# Side-chain replacements in an antibody Fv against a FeoA family protein

The target was a FeoA family protein: MRPEVIPLAMCPEGCEGIVVEVNGGMGLIRRLAELGFTKGARVRVLHSSPPGPVLVMVKGSRIALGRGVAMRVMISLQEVI

The starting Fv, numbered sequentially along each chain: VH: QVQLQESGPGLVKPSETLSLTCTVSGFSVTDGFRHWVRQAPGKGLEWLGVIDKDGRTLYNTPFTSRLTISVDTSKNQFSLKLSSVTAADTAVYYCARSLLFYFDHWGQGTLVTVSS VL: EIVLTQSPDFQSVTPKEKVTITCRASQSIFRWLHWYQQKPDQSPKLLIKHASELASGIPSRFSGSGSGTDFTLTINSLEAEDAATYYCQQRYSKLVTFGQGTKLEIK

Here is the predicted structure of the unmutated complex.
């Protein structure tokens, strides 16, 4: 079984993943990198109930992302056997 | 072969603790997610709870005060304890493994009857 | 809590017919919806994962579709051994829930 790469906005609650890339313009990429969303960063989804924001834990901080922004953060799910 | 097998007493008296063990083979009991699910006679499936690779647990809301799930890595087993049982807890109890949000393997199930 | 509502609760069916079972979620769960078959006195068996992915060893007459809140399990050309109860399940939220089940019987 291979890891799935999906938008952070689509990840189930409680899942952990590794940031693969951020899809967007340079300003968005820079802003998200400042918050800790860089390639290889570990992310945990704390709360996600569409259509509301996605609450995540990254680098020890709780960050709330709008669902549109969270659709641009691509992660590889790490919860495996 | 991944296999899960439930074991434990089939009859439990009201107010006592229901205790079951799931013996795992073909994978480590610390790998992935281990669940308990039950099914009352003639009824649907009811998820009870899960224990993750780090020993953290999450229980379905009605069971938060009565349910304990634990793991014994030396025996490659995980277990269920449900306290203060009533006749409403009579059910077939399944242990199961999840992989990326779905249950890929189930034990055969064991009937536990709560009766005087 | 995410509620999954299946329809119908019960259906009597004839072999070789096409059968459709639906599952509706109380909120969007994207594609994180899974289907199981449970024959009498047996444990559930995974049929479909992630809405439409056929599980290993499952006959191609089974298929799944849908996303968001509306999902469908289809059995093309029903076989006698398909008489069973079918459940949908989600784990988009941390708390796993199942649909109430759909029982199929052979006429």
């Amino acid at each position: 079984m291979r890891p799935e790469v999906i938008p952070l906005a689509m990840c189930p609650e409680g899942c952990e993943g590794i940031v693969v890339e951020v899809n967007g313009g340079m300003g968005l990429i820079r802003r998200l990198a400042e918050l800790g969303f860089t390639k290889g960063a570990r992310v945990r989804v704390l709360h996600s109930s569409p259509p509301g924001p996605v609450l995540v834990m990254v680098k020890g901080s709780r960050i709330a992302l709008g669902r549109g922004v969270a659709m641009r953060v691509m992660i590889s799910l790490q919860e495996v056997i | 072969q991944v296999q899960l097998q439930e074991s434990g007493p089939g009859l439990v008296k009201p107010s006592e603790t229901l205790s079951l063990t799931c013996t795992v083979s073909g994978f480590s009991v610390t790998d992935g997610f281990r669940h308990w699910v039950r099914q009352a006679p003639g009824k649907g499936l009811e998820w009870l709870g899960v224990i993750d690779k780090d020993g953290r647990t999450l229980y379905n809301t009605p069971f938060t005060s009565r349910l304990t799930i634990s793991v014994d890595t030396s025996k490659n087993q995980f277990s269920l304890k449900l306290s203060s049982v009533t006749a409403a807890d009579t059910a077939v109890y399944y242990c199961a493994r999840s992989l990326l949000f779905y249950f890929d393997h189930w034990g055969q199930g064991t009937l536990v009857t709560v009766s005087s | 809590e995410i509620v999954l509502t299946q329809s119908p609760d019960f259906q009597s069916v004839t072999p070789k017919e096409k059968v459709t079972i639906t599952c509706r979620a109380s909120q969007s769960i994207f594609r994180w919806l899974h289907w199981y078959q449970q024959k009498p006195d047996q444990s559930p068996k995974l049929l479909i994962k992630h809405a439409s992915e056929l599980a290993s060893g499952i006959p191609s007459r089974f298929s799944g579709s849908g996303s968001g809140t509306d999902f469908t399990l289809t059995i093309n050309s029903l076989e006698a051994e398909d008489a069973a109860t079918y459940y949908c399940q989600q784990r988009y939220s941390k708390l796993v829930t199942f649909g109430q089940g759909t029982k199929l019987e052979i006429k």

Every structure and effect described here came from a computational prediction of the interface, not from a measurement.

## CDR-H3 and the edge of CDR-L1

The first variant changed heavy-chain Leu100 to Lys in CDR-H3 and was predicted to strengthen binding. Leucine had rested against target Met1 and Leu77, whereas lysine found no lasting partner. Elsewhere, light-chain Gln27 gained a hydrogen bond to target Ser49. These contacts did not clearly explain the gain, although they suggested that the leucine's packing was dispensable. This variant became the current lead.

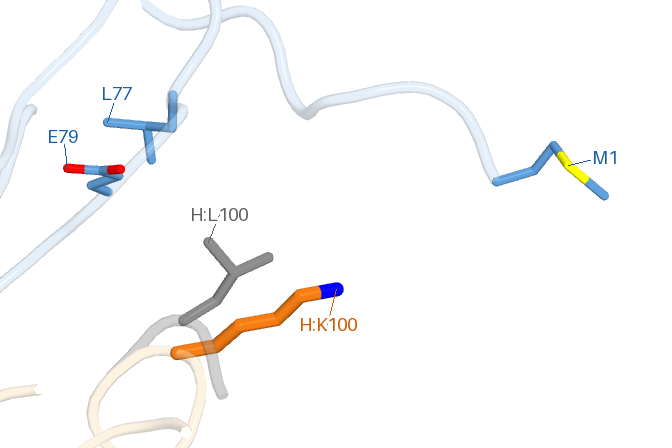
Heavy-chain Leu100 to Lys, with the old side chain in gray, the new one in orange, and target Met1, Leu77 and Glu79 in blue. Dashes in these pictures mark polar contacts in a single prediction; only those that persist from model to model count as bonds in the text.

Replacing light-chain Gln27 with Ser in CDR-L1 left predicted binding about the same. The shorter serine lost the hydrogen bond to target Ser49, and light-chain Lys94 stopped touching target Gly14. A hydrogen bond to an exposed loop competes with water, which may be why this one was worth so little. The current lead kept Gln27.

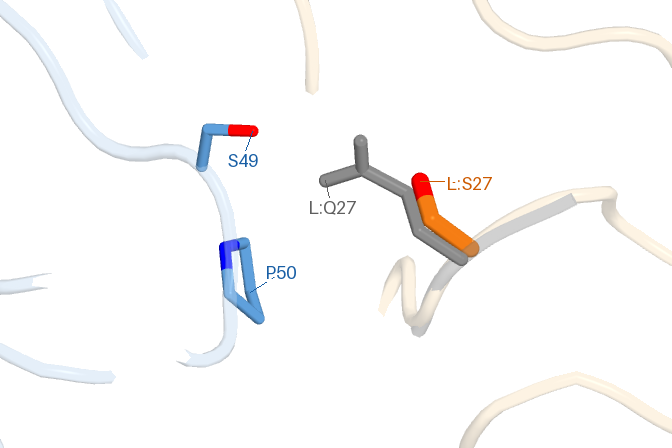
Light-chain Gln27 to Ser, beside target Ser49 and Pro50.

At the same position, light-chain Gln27 to Val also had a neutral predicted effect. Valine could not bond to target Ser49 and only grazed Pro50, while light-chain Tyr92 picked up a hydrogen bond to the backbone of target Ala9. With an amide, a small hydroxyl and a branched hydrocarbon performing alike, the position appeared tolerant. The current lead was unchanged.

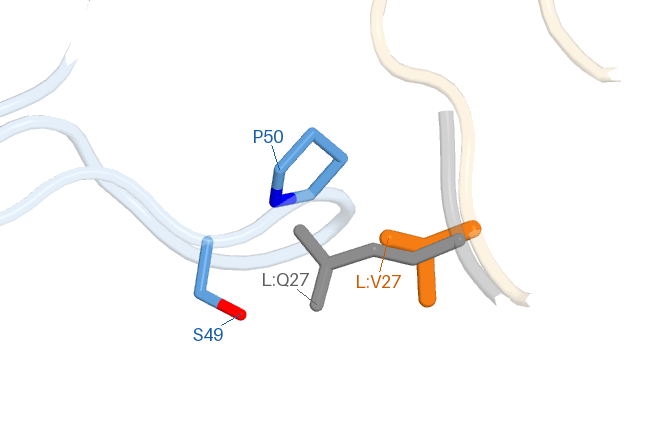
Light-chain Gln27 to Val, beside target Ser49 and Pro50.

## The light chain around target Met10 to Glu13

Light-chain Arg91 to Ile, in CDR-L3, was predicted to destabilize the complex severely. Arginine had donated a hydrogen bond to the backbone of Glu13 in a target loop, something an isoleucine side chain cannot do. The variant could not be placed reliably on the target, so its contacts were unknown and the missing bond was only a plausible cause. The replacement was dropped.

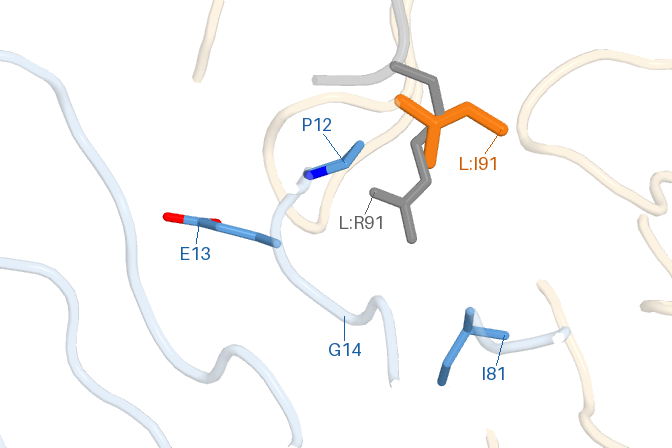
Light-chain Arg91 to Ile, with target Pro12, Glu13, Gly14 and Ile81.

Light-chain Trp32 to Ile, in CDR-L1, was expected to hurt. Tryptophan had covered target Ile6, Pro12 and Leu77 and formed a hydrogen bond to the Met10 backbone. Isoleucine merely brushed Leu77, and the Fv shifted. Heavy-chain Phe101 left target Pro12, and light-chain Gln27 and Phe30 lost target Ser49 and Pro50, respectively. New contacts with target Ile6, Gln78 and Glu79 did not make up the difference. The indole probably suited this site by combining a broad nonpolar face with a hydrogen-bond donor, and Trp32 stayed.

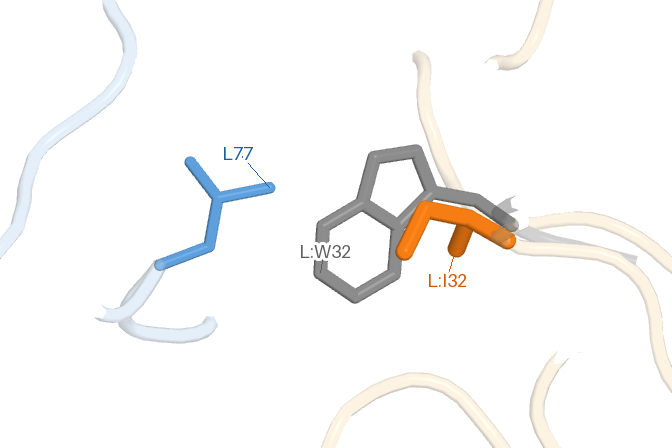
Light-chain Trp32 to Ile near target Leu77, with the old binder laid onto the new pose.

For light-chain Arg91 to Val, the predicted effect was strongly negative. As with isoleucine, no dependable binding arrangement emerged. Both residues are branched, nonpolar and shorter than arginine, and neither side chain could supply its bond to the target Glu13 backbone. The two results suggested a need for arginine's reach, hydrogen bonding or charge, without separating those properties. Arg91 was retained.

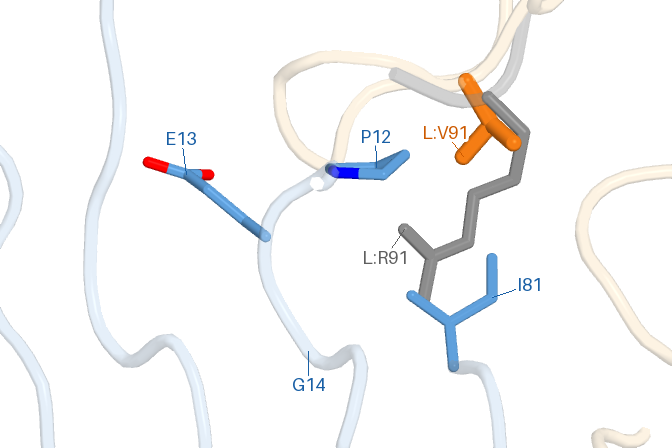
Light-chain Arg91 to Val, with target Pro12, Glu13, Gly14 and Ile81.

The next variant combined heavy-chain Arg56 to Gly in CDR-H2 with light-chain Phe30 to Trp in CDR-L1, and was predicted to weaken binding greatly. Arg56 had made only glancing contact with target Ile81, while Phe30 had lain against target Met10 and Pro50. The variant's position on the target was too uncertain to assign new contacts. The larger indole might have fitted poorly, or glycine might have loosened CDR-H2, but neither replacement was tested alone. Both were discarded.

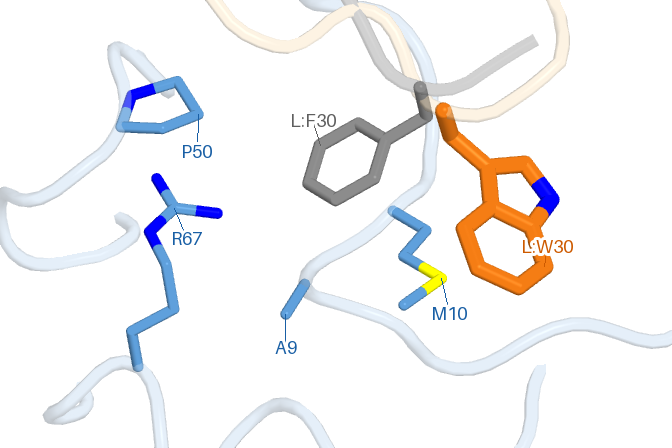
Light-chain Phe30 to Trp, with target Ala9, Met10, Pro50 and Arg67.

Light-chain Tyr92 to Phe, in CDR-L3, was predicted to stabilize the complex. Both rings sat against target Cys11, Pro12, Ser48 and Pro50, bridging two loops, and both residues made a backbone-to-backbone hydrogen bond with target Glu13. Only the hydrogen bond to Ser48 disappeared. A partly buried hydroxyl has to give up its water, and this one may not have repaid that cost. The variant, carrying heavy-chain Lys100 and light-chain Phe92, became the current lead.

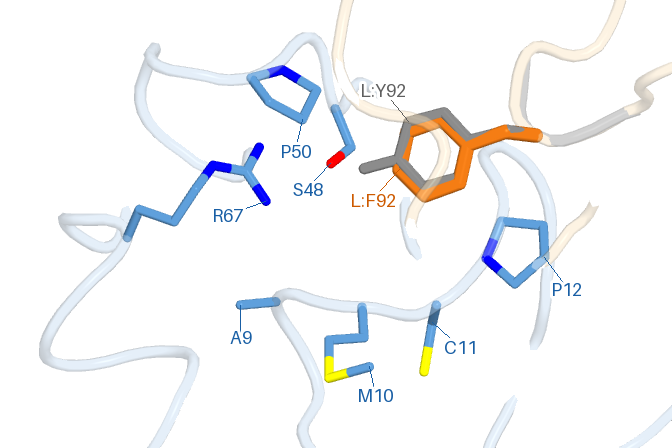
Light-chain Tyr92 to Phe, among target residues including Cys11, Pro12, Ser48 and Pro50.

## Aromatic contacts on both chains

Heavy-chain Phe33 to Tyr in CDR-H1, together with light-chain Ser28 to Leu in CDR-L1, made no appreciable difference to predicted binding. Phe33 had touched target Val80 and Ile81 at the C-terminus, and tyrosine kept only Val80. Leucine met target Pro50 just as serine had, so its extra bulk reached no new partner. The replacements could have been individually neutral or could have offset each other. Neither was carried forward.

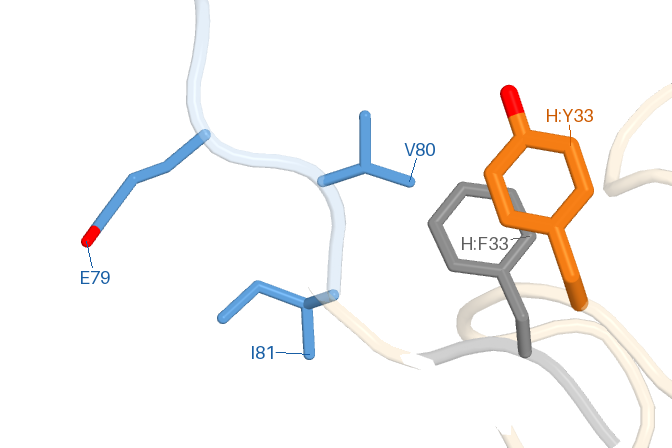
Heavy-chain Phe33 to Tyr, with target Glu79, Val80 and Ile81.

Light-chain Phe30 to Val was predicted to diminish binding. The phenyl ring had spanned from Ala9 and Met10 in a target helix to Pro50 in a neighboring loop, whereas valine reached only Met10. Heavy-chain Phe101 also lost target Cys15, and light-chain Phe92 lost target Cys11. Being hydrophobic was apparently not enough here, and the ring's reach may have helped seat the surrounding interface. The current lead kept Phe30.

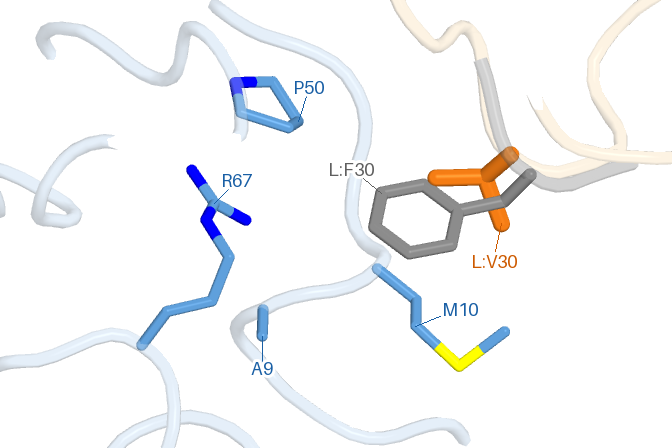
Light-chain Phe30 to Val, with target Ala9, Met10, Pro50 and Arg67.

Pairing heavy-chain Phe101 to Tyr in CDR-H3 with light-chain Phe92 to Lys had a large negative predicted effect. The original rings had shared target Pro12, with Phe101 also touching Cys15 and Phe92 touching Cys11, Ser48 and Pro50. No trustworthy placement was obtained for the variant. Putting a flexible, charged lysine on this largely nonpolar patch could have been costly, but so could adding a hydroxyl at heavy-chain position 101. Their effects could not be separated, and the pair was rejected.

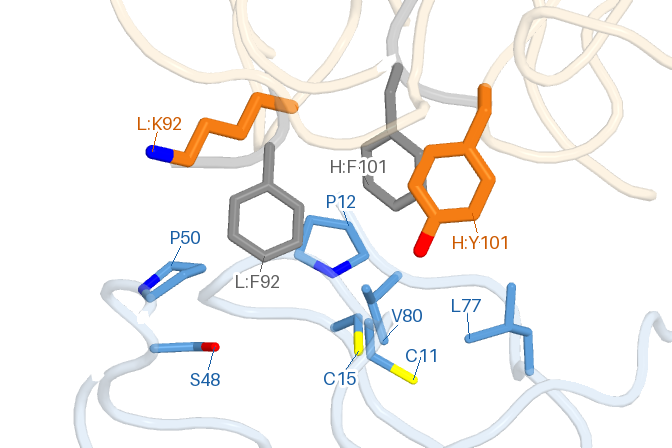
Light-chain Phe92 to Lys and heavy-chain Phe101 to Tyr, with target residues including Cys11, Pro12, Cys15, Ser48 and Pro50.

Heavy-chain Phe101 to Met with light-chain Phe30 to Ser was expected to hurt substantially. Methionine held on to target Pro12 but exchanged Cys15 for Val80. Serine kept target Met10 while giving up Ala9 and Pro50, and light-chain Phe92 again lost target Cys11. The pattern resembled that of light-chain Phe30 to Val, so shrinking that side chain probably contributed, although methionine's share remained unknown. Both phenylalanines stayed in the current lead.

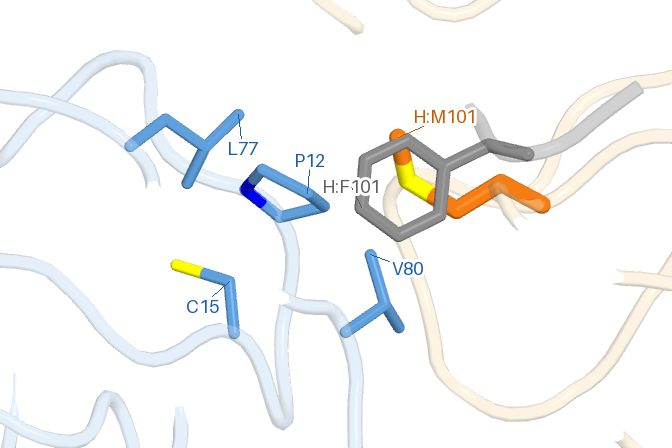
Heavy-chain Phe101 to Met, with target Pro12, Cys15, Leu77 and Val80.

## The CDR-L3 tip and the heavy-chain loops

With light-chain Lys94 to Tyr in CDR-L3, predicted binding was essentially unchanged. Tyrosine preserved the backbone hydrogen bond to target Glu13 and the packing against Glu13 and Gly14. It also reached target Leu46 and formed hydrogen bonds to the backbone of Val45 and Leu46. The wider footprint brought no net benefit, perhaps because it meant displacing water or losing a positive charge near Glu13. Lys94 was kept.

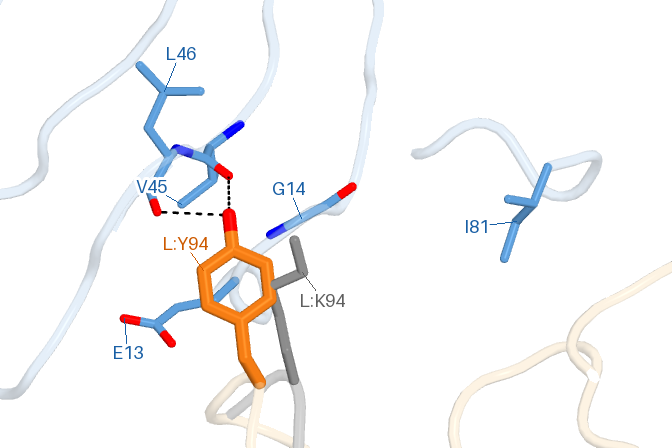
Light-chain Lys94 to Tyr, with target Glu13, Gly14, Val45, Leu46 and Ile81.

Heavy-chain Asp52 to Asn in CDR-H2, combined with light-chain Ser93 to Gln in CDR-L3, was predicted to boost binding. Asp52 had only skimmed target Ile81, and asparagine made no persistent contact. Ser93 had scarcely reached target Glu13, whereas the longer glutamine lay along it and formed a hydrogen bond to the backbone of target Ser48. Heavy-chain Lys100 and Phe101 also settled against target Val80. Glutamine's link between the two target loops was an attractive explanation, but removing the aspartate's charge near the target's C-terminus could also have mattered. Both replacements entered the current lead.

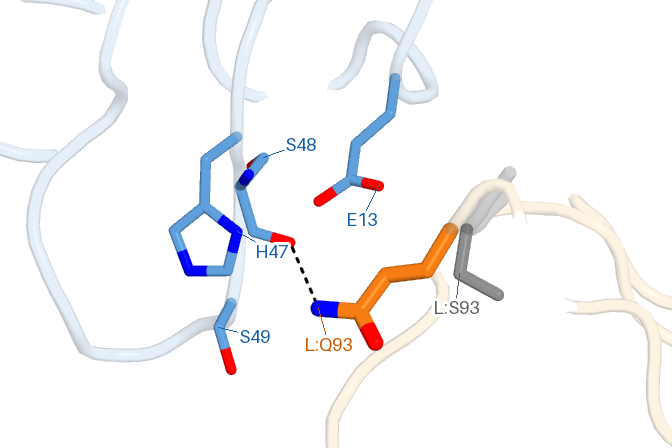
Light-chain Ser93 to Gln, with target Glu13, His47, Ser48 and Ser49.

Heavy-chain Leu99 to Asn, in CDR-H3, was predicted to weaken binding sharply. Neither the leucine in the current lead nor the asparagine touched the target consistently, so direct contacts did not explain the result. The Fv did move, however: heavy-chain Phe33 lost target Val80 and Ile81, and heavy-chain Lys100 went from target Val80 to Cys15. Leucine may have supported the shape of CDR-H3 through nonpolar packing that asparagine could not provide. It was retained.

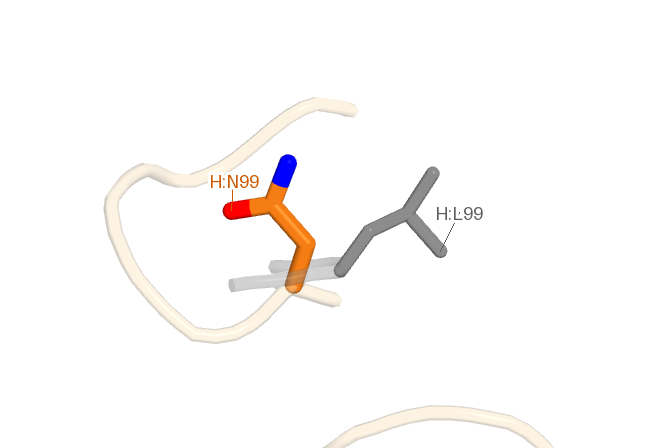
Close-up of heavy-chain Leu99 to Asn, with no target residue near enough to be drawn.

## The interface as a whole

The best design overall carried heavy-chain Asp52 to Asn and Leu100 to Lys, plus light-chain Tyr92 to Phe and Ser93 to Gln. It was predicted to bind far better than the starting Fv, and its interface was modelled with confidence.

Its sequences were: VH: QVQLQESGPGLVKPSETLSLTCTVSGFSVTDGFRHWVRQAPGKGLEWLGVINKDGRTLYNTPFTSRLTISVDTSKNQFSLKLSSVTAADTAVYYCARSLKFYFDHWGQGTLVTVSS VL: EIVLTQSPDFQSVTPKEKVTITCRASQSIFRWLHWYQQKPDQSPKLLIKHASELASGIPSRFSGSGSGTDFTLTINSLEAEDAATYYCQQRFQKLVTFGQGTKLEIK

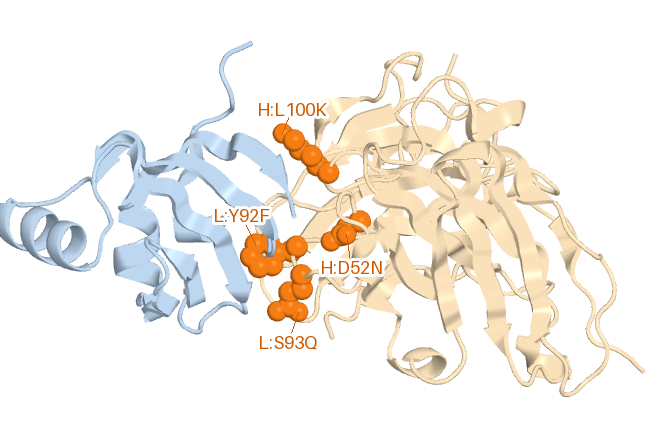
The whole final complex, with the target in pale blue, the binder in pale orange, and side chains that differ from the start as orange spheres.

The predictions favored aromatic coverage of the target surface around Met10, Pro12 and Pro50. On the light chain, that meant Phe30 to span helix and loop, Trp32 to combine packing with a bond to the target backbone, and Phe rather than Tyr at position 92. Heavy-chain Phe101 and Phe33 extended the coverage to target Cys15, Val80 and Ile81, although neither was varied alone.

The favored polar contacts ran largely to the target backbone, from light-chain Arg91 to Glu13 and from light-chain Gln93 to Ser48, with Gln93 tested only alongside heavy-chain Asn52. In CDR-H3, the predictions preferred Lys to Leu at position 100 but Leu to Asn at position 99. Light-chain positions 27 and 94 tolerated the replacements tried without gaining from them. The changes to avoid were branched nonpolar residues at light-chain position 91, smaller side chains at light-chain positions 30 and 32, and asparagine in place of heavy-chain Leu99, even though that leucine had no lasting contact with the target in the best design.